# Fitting an antibody to a charged helix and its neighbouring loops

The target, an AB hydrolase-1 domain-containing protein from Pseudomonadota, poses a mixed chemical problem. One helix presents arginines, a glutamate and a methionine close together, while nearby loops offer polar side chains and exposed backbone. A binder must accommodate both charges and a nonpolar patch without burying polar groups unpaired.

Target sequence: MQAILVHGMGRTPLSMLLLARRLRAKGIEPALFGYSAALEGWERCRTRLRRFIEMRLSDGNFVAIGHSLGCVLIRAVAADLQIKPRACFFLAPPAVEPHVA

Starting antibody Fv: VH: EVQLLESGGGLVQPGGSLRLSCAASGLSFGSYESTWVRQAPGKGLEWVSGIIAYNGYTYYADSVKGRFTISRDNSKNTLYLQMNSLRAEDTAVYYCAKAIHAISGFDYWGQGTLVTVSS VL: DIQMTQSPSSLSASVGDRVTITCRSSQGINDYLAWYQQKPEKAPQSLIYAADELESGVPSRFSGSGSGTDFTLTISNLQPEDFATYYCQQNKKHPYTFGGGTKVEIK

Modelled complex:
């Protein structure tokens, strides 16, 4: 199982590194997607994320995990994916409670 | 190294049947879609049928629906095309082809096997 | 079904020329478009996927562009080995469909 991790606004893929380490410890292979909506424009970010997912994955055995703006990007891409994720997890305020704790 | 090898082509009369096989080597079960593509003599390419690896769903061109059946045997790493009720217009070279990812085109092709439907 | 209209059906060109082949889909296909090269008596080979991504080992003189319904394959600085038939194909929606092909011949 793989996890596609999409960071929030003003952040880099490194902001999700602790989550990536925890997932790997559980046998889930993380893939960290990096983007800047300000430098690239929103449409390019959408295209890049869709290609990032579809060039890496052959089936729906994956989850998508977004933080803040990354959640919005995942939602914007989800309708266009040829392979649907098993689940999406959105970490926004209260994104510090990502597991519906 | 990936190799795809088709077999089962030949001469058959209209209304007859043939089963084509495509044996794969060097390719794990991780491919996204396996397909049959045909090319009539002197003509262009026509997509015939496909099967999605992870869910087993099958798809067919309208020209072959109800007559052709795609299937696979994962233990033998082999793709099949059962062709029934053959017609003269089914005469073509039949290629097996595979896409590795959902966004990719057909990354791997076999050499093709000739099917001739003639009385 | 999504129809793919490819033009021209044939063209003549010289080594060193720049050639352009177009492909139009009857419906929007985003960038789910591939280009193939086929030489006589050979299986097709993938050149480009996702409208503009070169397959590994494909020379940089090949390029693809387009999104939505209108797509272009360009061959810059045509070489002797580039004389072949080229096909576009949509892979957005089953049944997948090919364009009618473009035969590139030596002038």

Every structure and binding outcome here is computed, and none is measured. Antibody residues are marked HC (heavy chain) or LC (light chain) and numbered sequentially along each chain; unmarked residues belong to the target.

Initially, HC CDR3 lies against E54 and M55, while LC D31, LC D52 and LC E53 form salt bridges with R51. LC CDR3 hydrogen-bonds to Q82. Each round starts from the parent sequence, the best design up to that point.

## HC CDR3 and the helix face

Round 1 introduces HC I100F, HC I103S and LC D52S, and the parent sequence is predicted to remain the better binder. HC F100 loses the backbone hydrogen bond to S58, and LC S52 cannot keep the salt bridge to R51. HC S103 hydrogen-bonds to E54 but offers less nonpolar surface. Contacts with I83 and Q82 also lapse elsewhere, so the new bond probably cannot repay the combined losses.

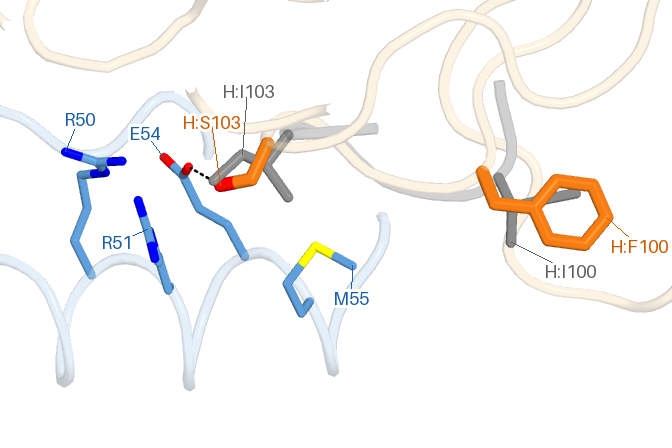
HC I103S and HC I100F near target R50, R51, E54 and M55, with old side chains gray, new ones orange and target residues blue. Here and below, any dashes link polar atoms that lie close in one sampled model; the text goes by what most predictions agree on, which may be fewer bonds.

With HC H101N installed in round 2, the antibody is expected to prove a superior binder. Asparagine keeps histidine's contact with M55 and its hydrogen bond to that residue's backbone, and also rests against E54. The smaller amide may fit the helix end more closely. This change enters the parent sequence.

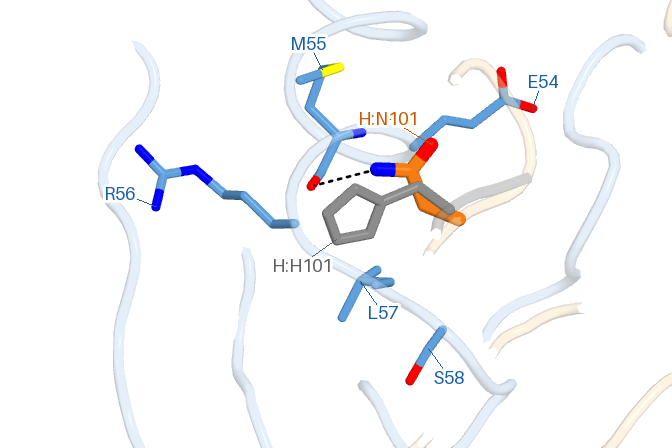
HC H101N beside target E54, M55 and S58.

Round 3 pairs HC I103T with LC N91D, and the variant is predicted to bind far less avidly than the parent sequence. It cannot be placed reliably on the target, so its contacts are unknown. Threonine may cover R51, E54 and M55 less well than isoleucine, or the new charge near Q82 may be poorly accommodated.

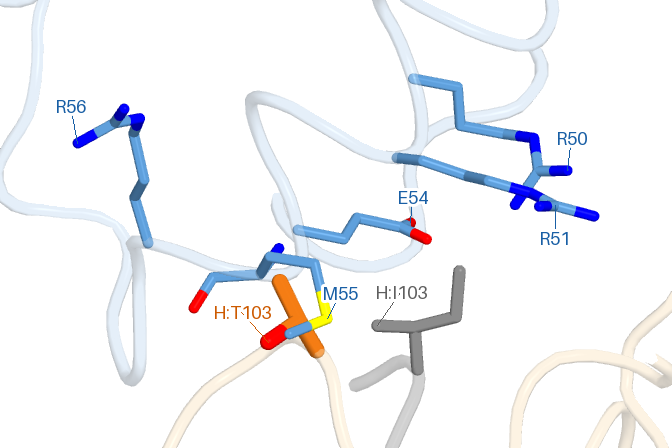
HC I103T, overlaid on the earlier design's pose, near target R51, E54 and M55.

## HC CDR2 at the periphery

In round 4, the computed affinity of the HC Y57N variant comes out about even with the parent sequence. Neither side chain engages the target consistently, which probably explains why losing the ring matters little. The change is not kept.

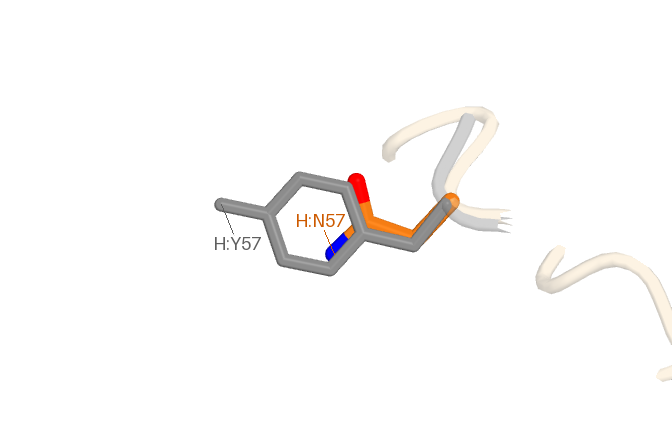
HC Y57N, with no target residue close enough to draw.

## The surface from R50 to M55

The round 5 variant, carrying HC I100R, HC I103G and LC Y49P, is predicted to perform far worse than the parent sequence. No dependable binding geometry emerges. Glycine removes a side chain that covers the helix, proline removes a ring that meets M55 and may distort the framework, and arginine adds charge near S58. Any of these could contribute.

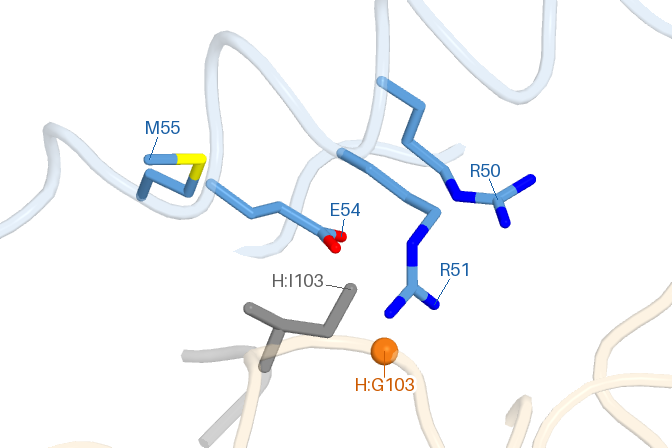
HC I103G facing target R51, E54 and M55.

If HC I103L goes ahead in round 6, the parent sequence is expected to be roughly matched. Leucine covers R51, E54 and M55 as isoleucine does. HC A102 gains a backbone-to-backbone hydrogen bond with E54 but loses its Q82 contact, and LC Y49 leaves M55. These shifts seem to balance, and isoleucine stays.

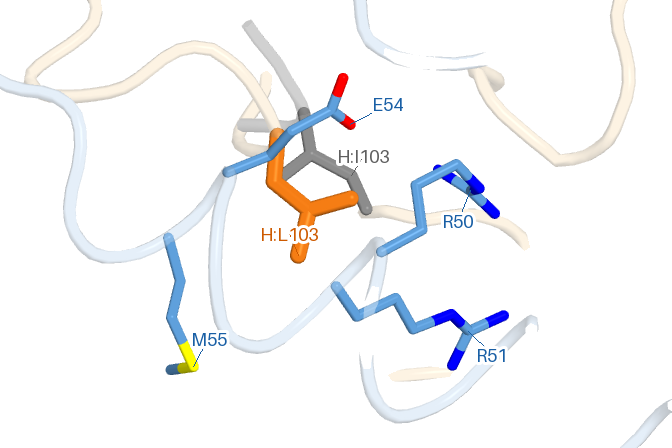
HC I103L against target R51, E54 and M55.

With HC S104T and LC Y32H installed in round 7, the model predicts a far inferior binder. HC T104 picks up a contact with M55. LC H32 still reaches R50 and Q82, but loses both the hydrogen bond and the packing that tyrosine provides at E54. The shorter reach of histidine is a plausible cause, although neither change is tested alone.

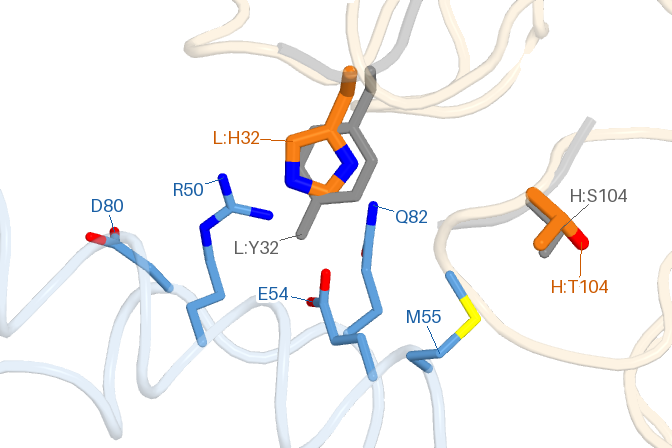
LC Y32H and HC S104T near target R50, E54, M55 and Q82.

Round 8 combines HC I103V, LC D31N and LC Y49K, and this antibody is expected to bind much less avidly than the parent sequence. Its placement is too uncertain to read contacts from. Asparagine lacks the charge that pairs LC D31 with R50 and R51, lysine brings positive charge toward an arginine-rich helix, and valine shortens the nonpolar cover. All three are plausible costs.

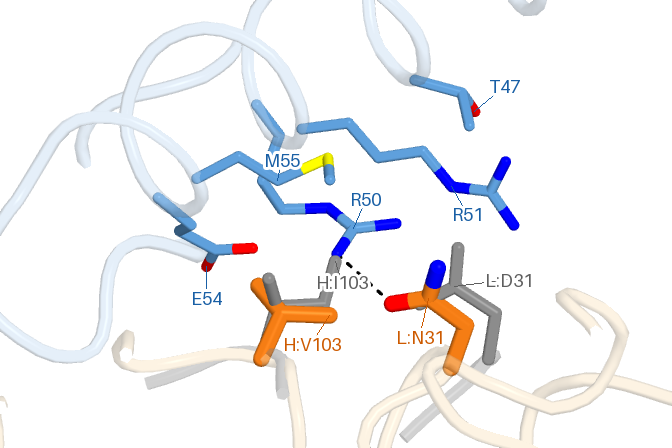
HC I103V and LC D31N near target R50, R51, E54 and M55.

## Around S58, D59 and D80

For HC G30K, HC Y54N and HC A99R in round 9, predicted affinity comes out behind the parent sequence. The backbone of HC K30 hydrogen-bonds to S58, HC N54 adds a bond to the D59 backbone, and HC R99 grazes Q82. Meanwhile, HC A102 trades packing for a hydrogen bond at Q82, LC K92 loses its bond there, and LC Y49 leaves M55. New bonds at the rim apparently do not offset disturbance elsewhere.

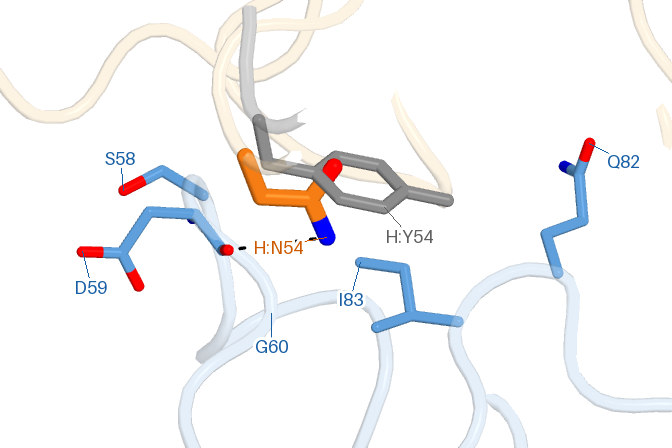
HC Y54N near target S58, D59 and G60.

In round 10, the HC I100L variant is modelled as performing about on par with the parent sequence. Both isomers only brush S58, so their shape seems to matter little. The parent sequence is unchanged.

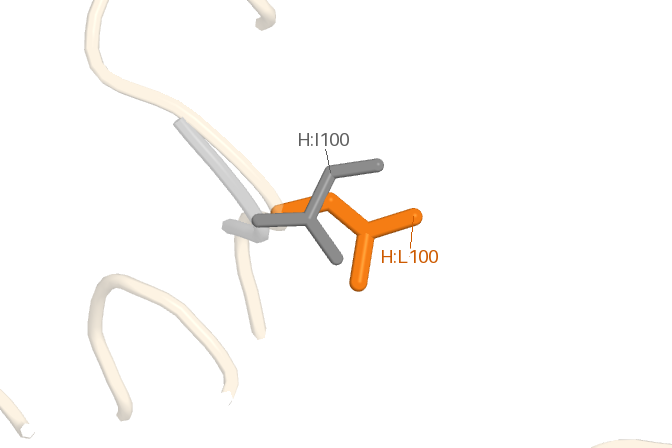
HC I100L, with no target residue within drawing range.

If HC I100L, HC I103L and LC N30I go ahead together in round 11, the parent sequence is predicted to be outperformed. HC L100 skims L57 and S58, and HC L103 preserves the helix contacts. At LC 30, a faint contact with R50 gives way to isoleucine resting against D80. Since each leucine alone is roughly neutral, LC N30I is the likeliest contributor, but the changes may act together. All three carry forward.

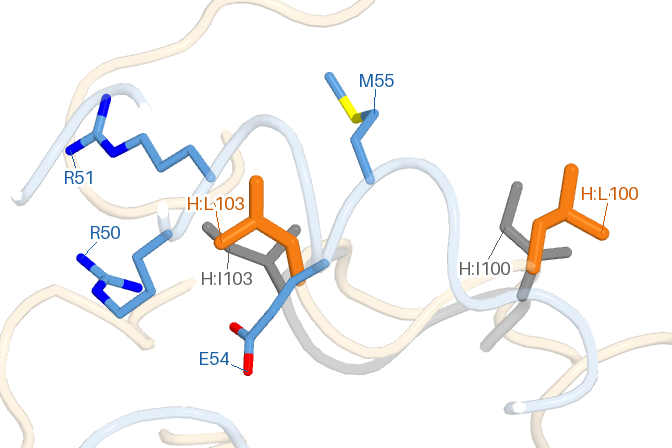
HC I103L and HC I100L, shown with target R51, E54 and M55.

## The CDR3 loops, from M55 to Q82

With HC Y54N, HC N101Y and LC K92T installed in round 12, the antibody is expected to prove a far inferior binder. The prediction yields no trustworthy arrangement of the complex. The replaced residues meet D59, the E54 and M55 patch, and Q82, respectively. A rigid ring may fit poorly at HC 101, but with three regions altered the cause remains open.

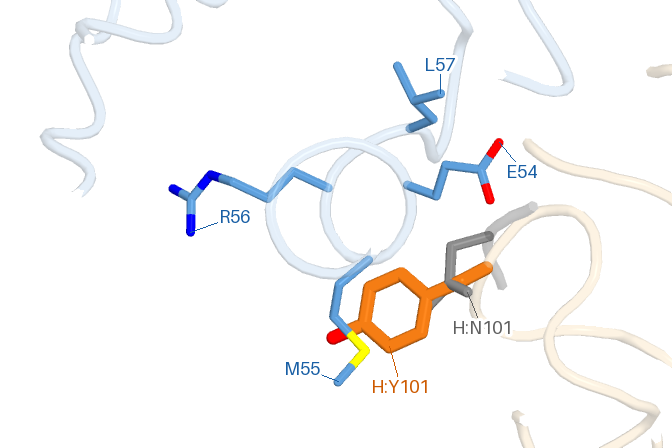
HC N101Y, superimposed on the earlier design's pose, beside target E54 and M55.

Round 13 introduces LC N91Y and LC K92R, and the variant is predicted to bind more avidly than the parent sequence. Both positions keep their backbone hydrogen bonds to Q82. LC R92 also lies against D80 and hydrogen-bonds to the D80 backbone and the Q82 side chain, as suits a guanidinium group with several donors. This network plausibly outweighs the lost contacts of HC N101 with E54 and LC Y49 with M55, though tyrosine's share is unknown. Both changes are adopted.

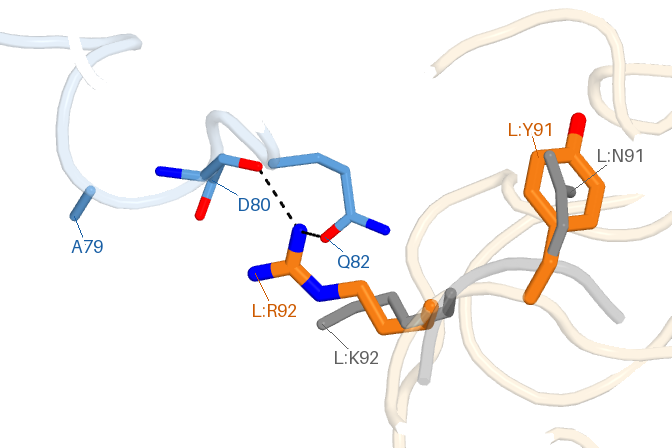
LC K92R and LC N91Y near target A79, D80 and Q82.

## HC CDR1 and the adjoining CDR3 contacts

In round 14, the computed affinity of the HC G30N variant comes out roughly level with the parent sequence. Neither residue holds a lasting contact with the target, so the added amide seems to have nothing to offer. Glycine stays.

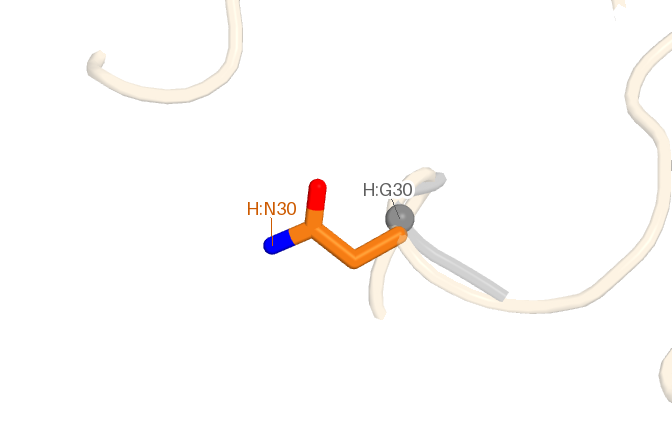
HC G30N, with no target residue near enough to show.

Round 15 pairs HC G30N with HC N101R, and the variant is predicted to perform about as well as the parent sequence. HC N30 brushes S58. HC R101 gives up the hydrogen bond to the M55 backbone but lies along M55 and S58. HC L103 gains a backbone bond with E54, and LC Y49 returns to M55. A long, flexible side chain thus seems tolerable at HC 101, perhaps through these compensations. Neither change is kept.

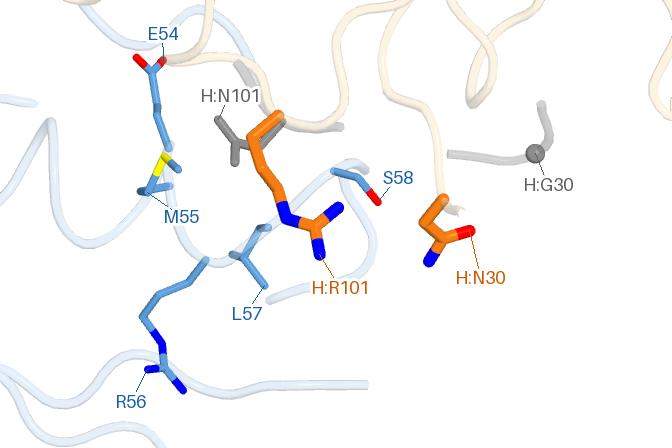
HC N101R and HC G30N, shown with target E54, M55 and S58.

If HC N101V, LC A50Q and LC R92H go ahead in round 16, the parent sequence is expected to remain by far the better binder. The variant finds no credible position on the target. Valine has no side-chain donor for the M55 backbone, glutamine may crowd the spot where the LC A50 backbone bonds to R51, and histidine probably cannot span D80 and Q82 as arginine does. Their individual effects cannot be separated.

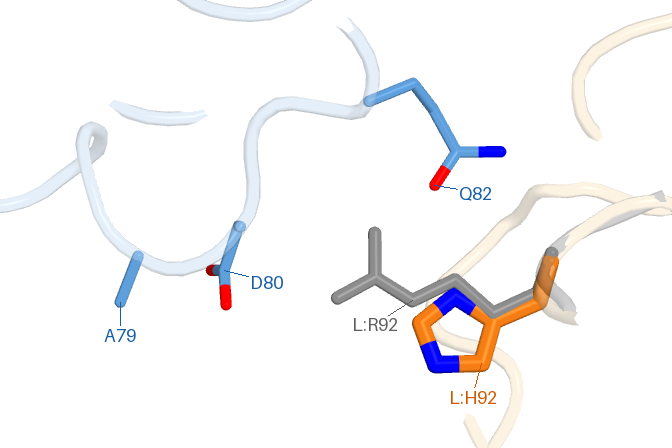
LC R92H, laid over the earlier design's pose, near target D80 and Q82.

## What this target asks of a binder

The best design comes from round 13 and carries HC I100L, HC H101N, HC I103L, LC N30I, LC N91Y and LC K92R. It is predicted to bind far better than the starting antibody, with moderate confidence in the modelled interface.

Final sequence: VH: EVQLLESGGGLVQPGGSLRLSCAASGLSFGSYESTWVRQAPGKGLEWVSGIIAYNGYTYYADSVKGRFTISRDNSKNTLYLQMNSLRAEDTAVYYCAKALNALSGFDYWGQGTLVTVSS VL: DIQMTQSPSSLSASVGDRVTITCRSSQGIIDYLAWYQQKPEKAPQSLIYAADELESGVPSRFSGSGSGTDFTLTISNLQPEDFATYYCQQYRKHPYTFGGGTKVEIK

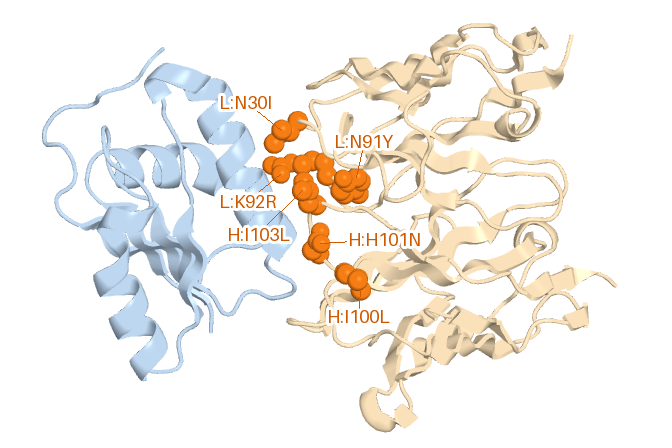
The final complex, with the target pale blue, the antibody pale orange and side chains that differ from the start as orange spheres.

Along the helix, the predictions favor acidic side chains at LC 31, LC 52 and LC 53 facing R51, and tyrosine at LC 32 linking R50 and E54. They favor leucine or isoleucine at HC 103 to cover R51, E54 and M55. At HC 101, asparagine improves on histidine, and arginine appears tolerated.

Around D80 and Q82, the favored combination is isoleucine at LC 30, tyrosine at LC 91 and arginine at LC 92, although none is tested alone. The changes tried singly at peripheral HC 30, HC 57 and HC 100 make little predicted difference.

The predictions argue against shrinking HC 103, neutralizing the acids facing R51, or shortening LC Y32. These cautions all come from combined changes, and the evidence recurs most often at HC 103. Extra hydrogen bonds appear worthwhile mainly when the established charge pairs and helix packing survive.